# Antibody substitutions against a plant knottin

The target is a knottin scorpion toxin-like domain-containing protein from seed plants (Spermatophyta).

Target sequence: MDLSPKLSAVILLLLLLGSTGMECHSQSHRFKGPCVRDANCATVCLTEGFTGGKCEGFRSRCFCIKSC

Starting antibody Fv, numbered sequentially along each chain: VH: EVQLVQSGPELKKPGASVKVSCKASGYTFTSPYMNWVRQAPGQGLEWMGWINTRTGETTYADDFKGRFVFSLDTSVSTAYLQISSLKAEDTAVYYCERLDDYDNWGQGTLVTVSS VL: DIQVTQSPSSLSASVGDRVTITCITSTDVLGVLNWYQQKPGKVPKLLISGASTLEPGVPSRFSGSGSGTDFTLTISSLQPEDVATYYCLQDYDQTFTFGQGTKVEIK

This is the structural model for those sequences.
Amino acid sequence: MDLSPKLSAVILLLLLLGSTGMECHSQSHRFKGPCVRDANCATVCLTEGFTGGKCEGFRSRCFCIKSC
Amino acid sequence: EVQLVQSGPELKKPGASVKVSCKASGYTFTSPYMNWVRQAPGQGLEWMGWINTRTGETTYADDFKGRFVFSLDTSVSTAYLQISSLKAEDTAVYYCERLDDYDNWGQGTLVTVSS
Amino acid sequence: DIQVTQSPSSLSASVGDRVTITCITSTDVLGVLNWYQQKPGKVPKLLISGASTLEPGVPSRFSGSGSGTDFTLTISSLQPEDVATYYCLQDYDQTFTFGQGTKVEIK
């Protein structure tokens, strides 16, 4: 199978499109208690400049989320 | 389906002890927090504390440090609340609650303490 | 422990009225405040998490707002099935705190 320049460009474009939905996760520095509800985490994460948040690690830690 | 089934009502005299059970089914018990909440007759909800069902770590509200002890038996997916040296003011319904995006409560256990 | 003061302790209103319940926390809880409904003889039910996020199946007449230390639950048009006691809960800190509750009745 010959990998043409056009096929290579299509593969590269698909990889770029895949990366446009990347999420960056960072543990919240301001959330204090056990993280049991995603909405509570998200609310704190807005104060840290993120667009969302999710309880991870058996719902005990708050991770903030944004597009990156 | 998630279910929390609590032990039946208790009638006790002052000075006795009681142990309330909360048996979980329909989820992984080590999904890690179980709350205990008290409601005296005609009164509001009081958060008593939580137990981490994976580690056994506990935290108690200030008013519940002392005579109130949370424990686990993970072999039967059951959390326990033990109250020692019962007083009349301990008369209440005691709830267990699994904290999750899908909030789940036990049906409550009435503990009545009277002479 | 963080103190939570809920007001009023009770209210009576007519069907269709706008009802407002407030909770004030002793420290900033960064919006980590939930609202529960407890109908007579029933277990409590979560209505709102994160100050303003409505739980699935909760009617849209319920809304939450607030930030910092001041939080509000609003029922835009009170219905007969809304007769209940309402509680806020801060679960921001390692220990949690319920408000004292607000009993809502139909006049």
């Amino acid at each position: 199978m010959d990998l043409s320049p056009k096929l290579s460009a299509v593969i590269l474009l698909l990889l770029l499109l895949g990366s446009t939905g990347m999420e960056c996760h960072s543990q919240s520095h301001r959330f204090k208690g056990p993280c049991v509800r995603d909405a509570n985490c998200a609310t704190v994460c807005l104060t840290e400049g993120f667009t969302g948040g999710k309880c991870e690690g058996f719902r005990s830690r708050c991770f903030c989320i944004k597009s990156c | 389906e998630v279910q929390l089934v609590q032990s039946g009502p208790e009638l006790k005299k002052p000075g006795a002890s009681v142990k309330v059970s909360c048996k979980a089914s329909g989820y992984t018990f080590t999904s890690p927090y179980m709350n205990w909440v008290r409601q005296a007759p005609g009164q509001g909800l009081e958060w008593m504390g939580w137990i981490n069902t994976r580690t056994g770590e506990t935290t108690y509200a200030d008013d519940f440090k002392g005579r109130f002890v949370f424990s686990l038996d993970t072999s039967v997916s059951t959390a326990y609340l033990q109250i020692s040296s019962l007083k009349a003011e301990d008369t209440a319904v005691y709830y267990c609650e699994r904290l999750d995006d899908y909030d789940n409560w036990g049906q409550g256990t009435l503990v009545t303490v009277s002479s | 422990d963080i103190q939570v003061t809920q007001s009023p302790s009770s209210l009576s209103a007519s069907v269709g009225d706008r009802v407002t319940i407030t909770c004030i926390t002793s420290t900033d809880v960064l919006g980590v405040l939930n609202w529960y409904q407890q109908k007579p003889g029933k277990v409590p039910k979560l209505l709102i998490s994160g100050a303003s996020t409505l739980e699935p199946g909760v009617p849209s007449r319920f809304s939450g707002s607030g930030s910092g230390t001041d939080f509000t639950l609003t029922i835009s048009s009170l219905q007969p099935e809304d007769v209940a006691t309402y509680y806020c809960l801060q679960d921001y800190d390692q220990t949690f705190t319920f408000g004292q509750g607000t009993k809502v009745e139909i006049k």

All structures and changes in binding described here are predicted, not measured.

## Heavy-chain CDR3 and light-chain CDR1

Engineered into the starting sequence, heavy-chain D101N + light-chain N34Q is predicted to tighten binding. Heavy-chain Asp101 hydrogen-bonds to the backbone of target Asp38 but puts two negative charges close together. Neutral Asn101 keeps that bond and adds bonds to the Asp38 side chain and the target's Val36 backbone. In the light chain, Asn34 only grazes the target, whereas the longer Gln34 hydrogen-bonds to target Asn40. Either substitution could account for the gain, and this mutant becomes the parent sequence.

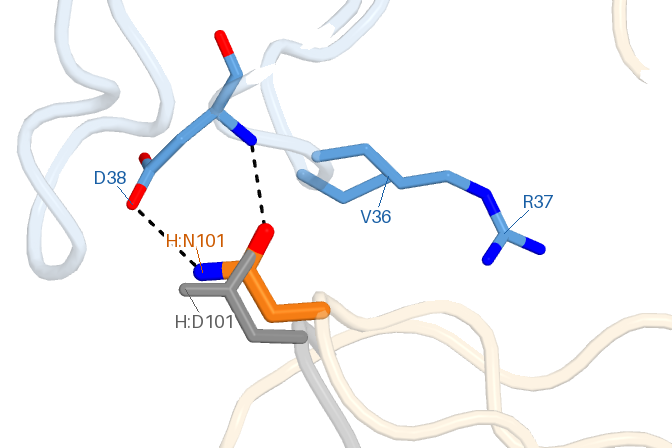
Heavy-chain D101N beside target Val36, Arg37 and Asp38, with the old side chain in gray, the new one in orange and target residues in blue. The close-ups each come from a single predicted structure, whose polar contacts are dashed; only those that persist from model to model count as bonds in the text.

Next comes light-chain V32G, and the prediction is sharply reduced binding. Val32, in CDR1, rests against Asn40 in the target's helix, while Gly32 makes no lasting contact. Removing the side chain probably leaves a gap and may make the loop more flexible. Val32 stays.

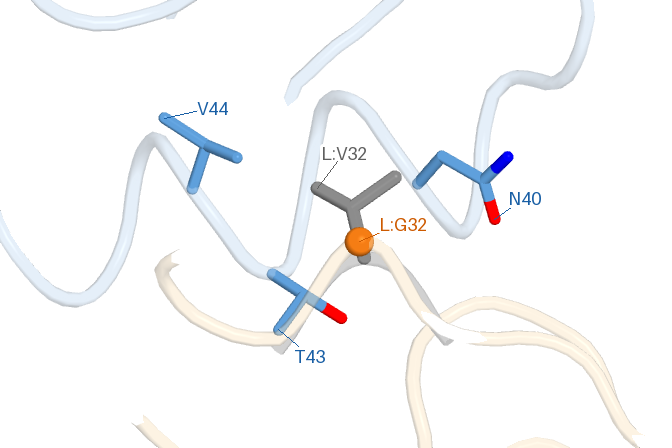
Light-chain V32G with target Asn40, Thr43 and Val44.

Heavy-chain N101Q + light-chain Q34N makes the antibody bind no differently in the model. Heavy-chain Gln101 keeps the bonds to the target backbone but loses the one to the side chain of target Asp38. Light-chain Asn34 gives up its bond to target Asn40, while light-chain Asp91 regains a salt bridge to target Arg37. Losses and gains may cancel, and the parent sequence is retained.

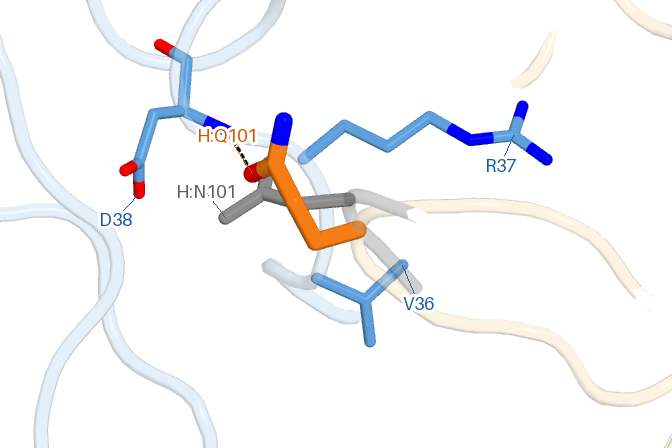
Heavy-chain N101Q with target Val36, Arg37 and Asp38.

Should light-chain V32P + F96D be adopted, the target is expected to be held more weakly. Pro32 extends valine's contact with target Asn40 to Thr43 and Val44. In light-chain CDR3, however, Phe96 lies against target Pro34, and Asp96 loses that contact. A charged group is a poor partner for proline's nonpolar ring, though either substitution could be responsible. Neither is kept.

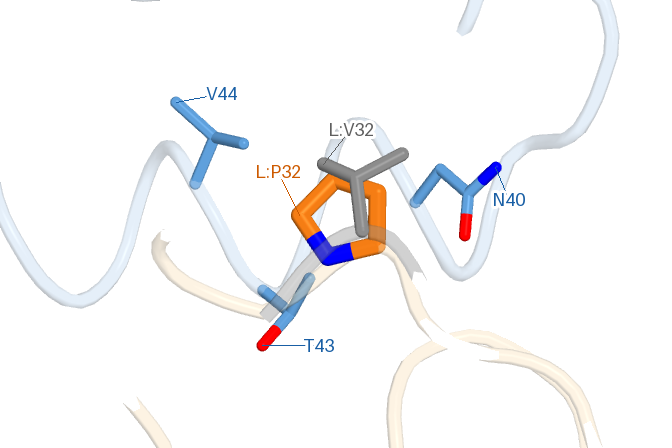
Light-chain V32P with target Asn40, Thr43 and Val44.

Heavy-chain D100Y + light-chain L30K probably impairs binding severely. Heavy-chain Asp100 hydrogen-bonds through its backbone to target Arg37, whereas bulky Tyr100 only brushes the target. Light-chain Leu30 contacts target Arg30 and Val44, but Lys30 keeps only Val44, perhaps because lysine and arginine repel each other. The two effects cannot be separated, and the mutant is dropped.

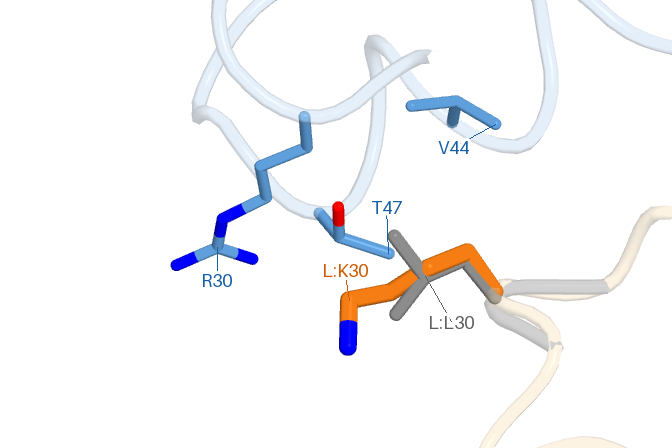
Light-chain L30K with target Arg30, Val44 and Thr47.

Introduced into the parent sequence, heavy-chain Y33L + light-chain L30P loosens predicted binding. In heavy-chain CDR1, Tyr33 covers target Pro34, Val36 and Ser60, and Leu33 here misses Ser60. Light-chain Pro30 keeps target Val44 but loses Arg30, which forms a salt bridge with light-chain Asp28 instead. Proline also restricts the backbone, which may not suit this loop. The pair is set aside.

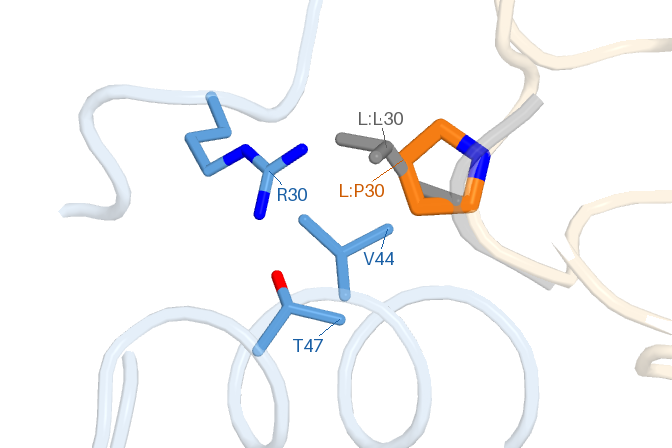
Light-chain L30P with target Arg30, Val44 and Thr47.

For light-chain V32I, the predicted result is much weaker binding. Ile32 keeps valine's contact with target Asn40 and also reaches Phe31 and Val44. Yet light-chain Tyr92 loses its hydrogen bond to the backbone of target Arg30, and light-chain Phe96 leaves target Pro34. The extra methyl group may disturb the surrounding fit, so touching more of the target need not help. Valine is retained.

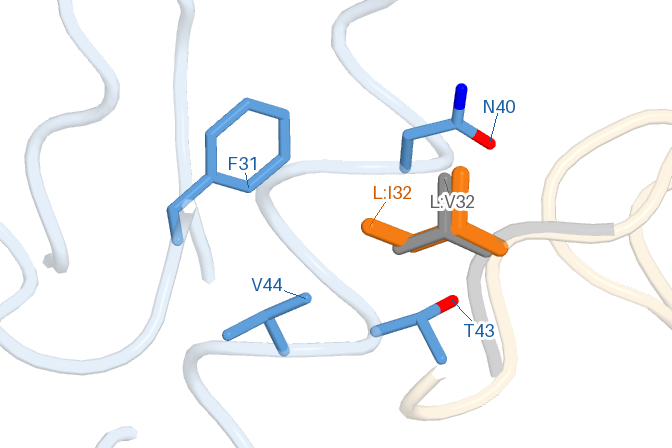
Light-chain V32I with target Phe31, Asn40, Thr43 and Val44.

## The CDR3 loops and their surroundings

Heavy-chain D100N + light-chain D91S makes the antibody bind better, according to the model. Heavy-chain Asn100 trades aspartate's backbone bond to target Arg37 for hydrogen bonds to target Ser60 and the Val36 backbone. Unlike a carboxylate, its amide can donate as well as accept hydrogen bonds. Light-chain Ser91 bonds to target Asn40 as Asp91 does, without bringing a charge into the interface. Both substitutions enter the parent sequence, with the credit undivided.

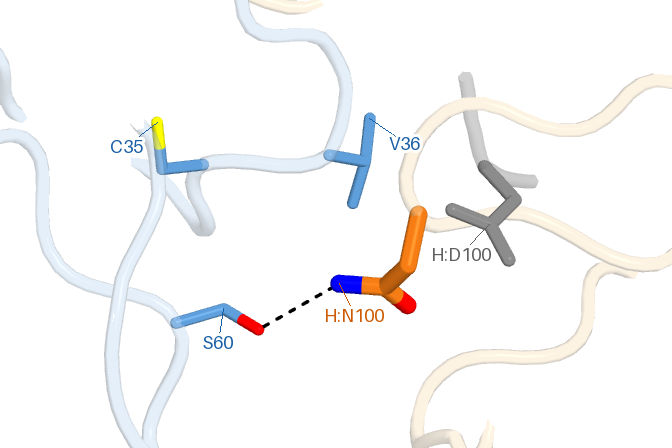
Heavy-chain D100N with target Cys35, Val36 and Ser60.

With heavy-chain R54K + N100D in place, the target is predicted to be held more weakly. In CDR2, Lys54 lies against target Phe58 just as Arg54 does. Asp100 returns to its backbone bond with target Arg37 and gives up the bonds to Val36 and Ser60. This suggests that the amide matters at heavy-chain position 100, although the lysine may contribute to the loss. The parent sequence stands.

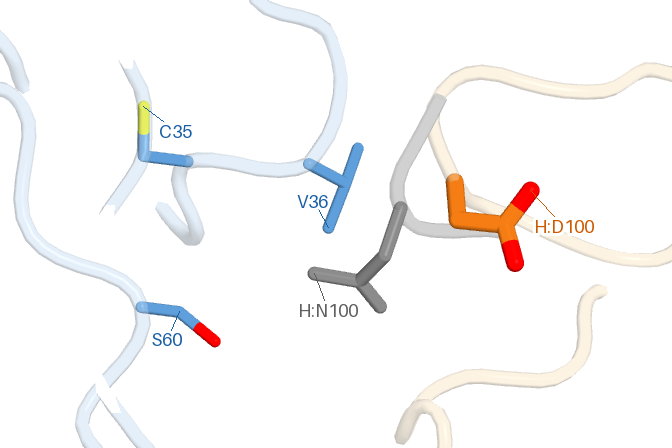
Heavy-chain N100D with target Cys35, Val36 and Ser60.

Light-chain V32L probably impairs binding greatly. Val32 now touches target Phe31 and Asn40, and Leu32 adds Val44. As with isoleucine, light-chain Tyr92 loses its bond to the backbone of target Arg30. With glycine apparently too small and both larger side chains disruptive, the site seems closely matched to valine, which remains.

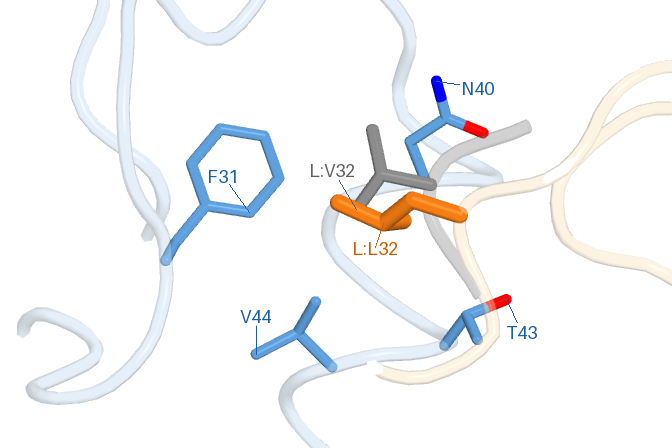
Light-chain V32L with target Phe31, Asn40, Thr43 and Val44.

## Along the target's helix and the loop before it

Engineered into the parent sequence, light-chain G50D is predicted to loosen binding substantially. Gly50, in CDR2, uses its backbone to hydrogen-bond to target Asn40 and Thr43. Asp50 still bonds to both and adds packing against target Ala39 and Asn40, but light-chain Thr53 loses Ala39. One plausible reading is that this close approach to the helix leaves little room for a side chain, especially a charged one. Glycine stays.

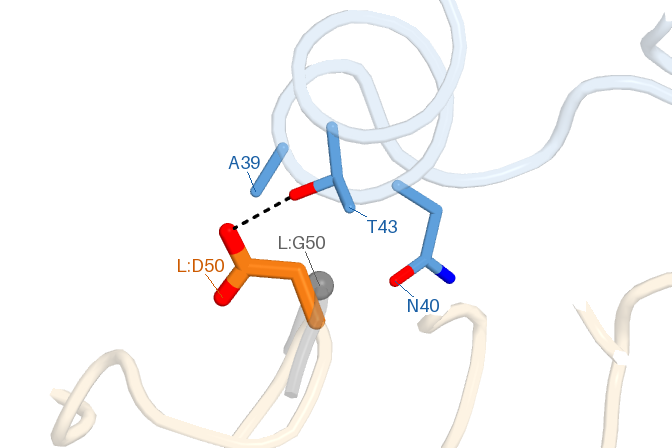
Light-chain G50D with target Ala39, Asn40 and Thr43.

Heavy-chain N101Q, now on its own, reduces computed binding. Gln101 makes the same kinds of contact as Asn101 with target Val36, Arg37 and Asp38, so these do not explain the result. Next door, heavy-chain Tyr102 loses its backbone bond to target Arg37, hinting that the longer side chain shifts the loop. The earlier neutral result involved another parent sequence and a second substitution. Asn101 is kept.

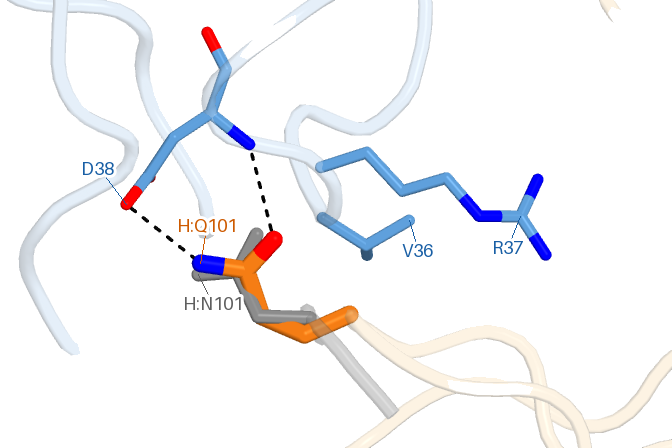
Heavy-chain N101Q with target Val36, Arg37 and Asp38.

Light-chain D93A leaves the antibody binding about the same in the model. In this parent sequence, CDR3 residue Asp93 only skims target Gly33 and Pro34, and Ala93 is similarly peripheral. The acidic side chain seems to contribute little here. With nothing gained, the substitution is not carried forward.

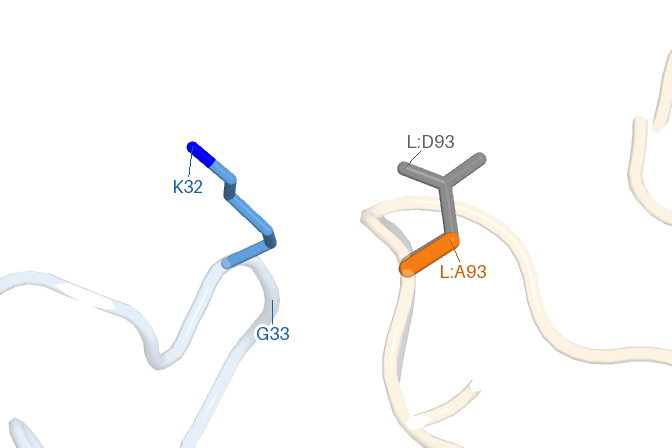
Light-chain D93A with target Lys32 and Gly33.

Should light-chain G31N + T53Y be adopted, the target is expected to be held about equally tightly. Asn31 settles against target Thr43, which Gly31 hardly reaches, and Tyr53 takes over threonine's contact with target Ala39. Light-chain Gly50 meanwhile loses its bond to Thr43. These positions appear to have room for larger residues without net benefit, and the parent sequence is unchanged.

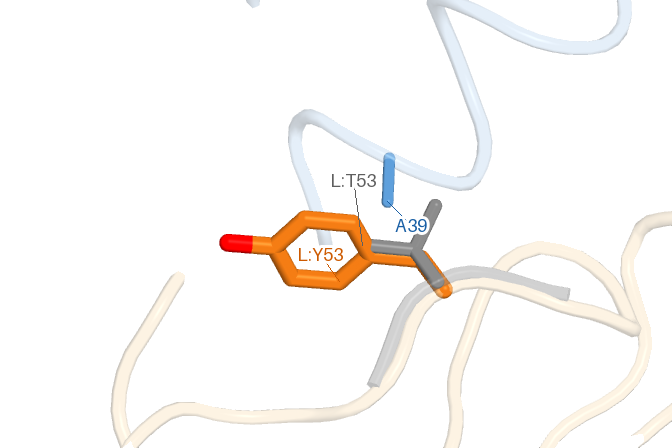
Light-chain T53Y with target Ala39.

Light-chain D93Q probably makes little difference to binding. Gln93 has only glancing contact with target Lys32, Gly33 and Pro34, and is hardly more engaged than aspartate. Acidic, small and longer neutral residues all fare alike, which suggests a tolerant position at the edge of the interface. Asp93 remains.

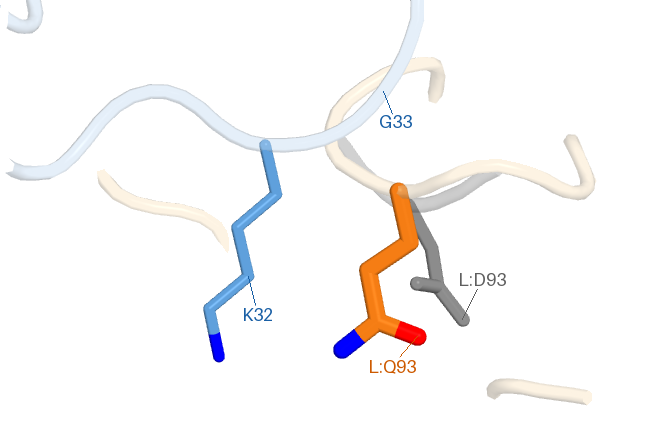
Light-chain D93Q with target Lys32 and Gly33.

Placed in the parent sequence, light-chain S49Y greatly weakens predicted binding. Ser49, a framework residue, sits just within reach of target Arg37, Ala39 and Asn40. Tyr49 presses against Arg37 and Ala39, while heavy-chain Glu97 loses its salt bridge to Arg37 and heavy-chain Asn101 packs less closely on target Asp38. That bridge also disappears in neutral mutants, so crowding by the ring is a likelier explanation. The mutant is discarded.

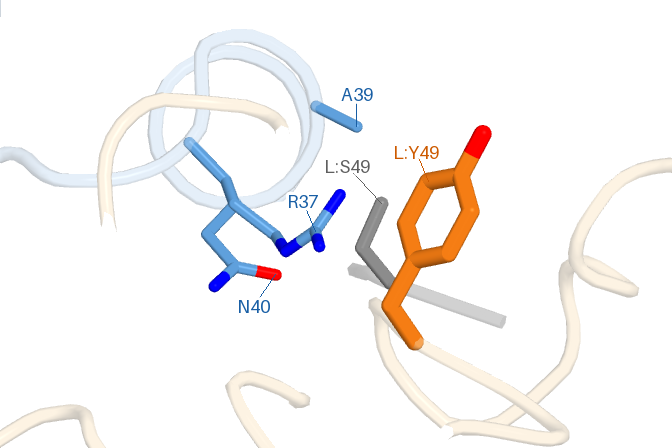
Light-chain S49Y with target Arg37, Ala39 and Asn40.

## Around target Pro34

For heavy-chain Y33L alone, the prediction is enhanced binding. Leu33 keeps tyrosine's contacts with target Pro34 and Ser60 but releases Val36. Heavy-chain Asn100 gains a bond to the backbone of target Cys35, and target Arg37 switches salt-bridge partner from heavy-chain Glu97 to light-chain Glu55. Both shifts also occur in neutral mutants, so the contacts do not fully explain the gain. The earlier loss with Y33L may reflect light-chain L30P or the different background. Leu33 joins the parent sequence.

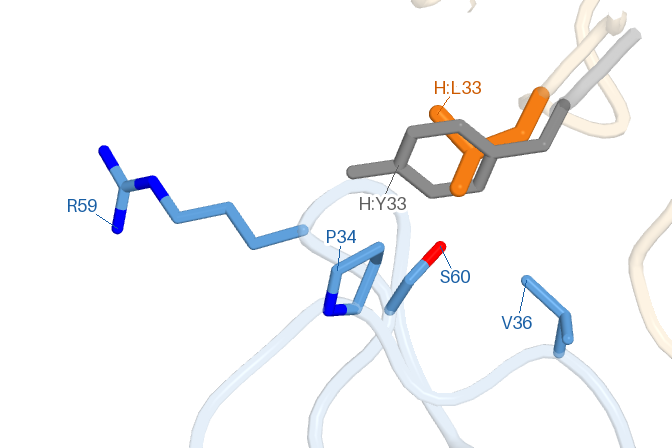
Heavy-chain Y33L with target Pro34, Val36, Arg59 and Ser60.

Light-chain Y92W + F96L makes the antibody bind far worse in the model. Trp92 keeps tyrosine's bonds to the backbone of target Arg30 and Gly33 and adds one to Lys32, but loses contact with Phe31. Leu96 still touches target Pro34 but, unlike Phe96, misses Val36. Heavy-chain Asn100 also loses its bonds to target Cys35, Val36 and Ser60. Either substitution may alter how the target sits between the chains, and neither is kept.

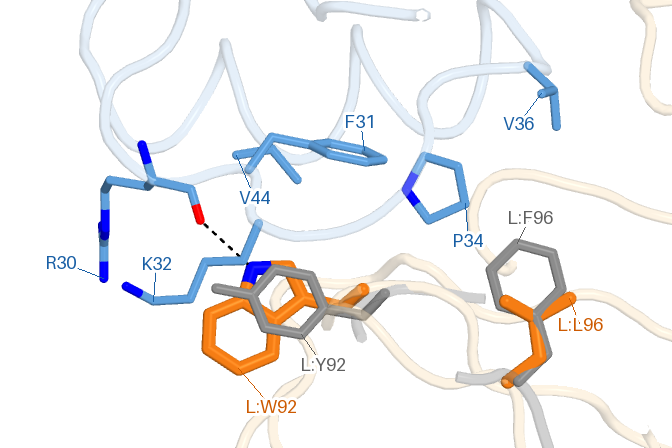
Light-chain Y92W + F96L with target Arg30, Phe31, Lys32, Pro34, Val36 and Val44.

## The interface as a whole

The best design combines heavy-chain Y33L + D100N + D101N with light-chain N34Q + D91S. It is predicted to bind far better than the starting antibody, with a confidently modelled interface.

Its sequence is: VH: EVQLVQSGPELKKPGASVKVSCKASGYTFTSPLMNWVRQAPGQGLEWMGWINTRTGETTYADDFKGRFVFSLDTSVSTAYLQISSLKAEDTAVYYCERLNNYDNWGQGTLVTVSS VL: DIQVTQSPSSLSASVGDRVTITCITSTDVLGVLQWYQQKPGKVPKLLISGASTLEPGVPSRFSGSGSGTDFTLTISSLQPEDVATYYCLQSYDQTFTFGQGTKVEIK

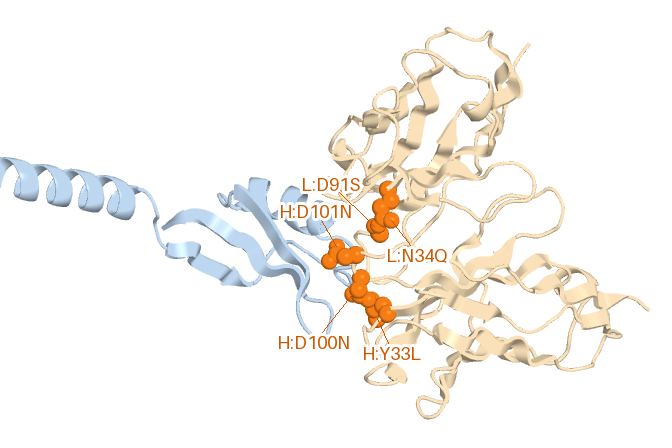
The final complex, with the target in pale blue, the antibody in pale orange and side chains that differ from the start as orange spheres.

Along target Cys35 to Asp38 and at Ser60, the predictions favor short, neutral hydrogen-bonding residues, namely heavy-chain Asn100 and Asn101. Target Asn40 likewise takes uncharged polar partners, light-chain Gln34 and Ser91. Target Arg37 has an acidic partner, light-chain Glu55, although its salt bridges shift readily among mutants.

Target Pro34 and Val36 are met by nonpolar side chains: heavy-chain Leu33, Trp50 and Leu99, and light-chain Phe96. Light-chain Leu30 and Tyr92 contact the loop around target Arg30, and heavy-chain CDR2 lies against target Phe58. Light-chain positions 30, 92 and 96 seem best left alone, though they are only tested in pairs.

Against the target's helix, the predictions favor a close fit, with valine at light-chain position 32, serine at 49 and glycine at 50. Light-chain positions 31, 53 and 93 appear more tolerant. The changes to avoid are added bulk at the tight sites, removal of the light-chain Val32 side chain and, probably, a negative charge beside target Asp38.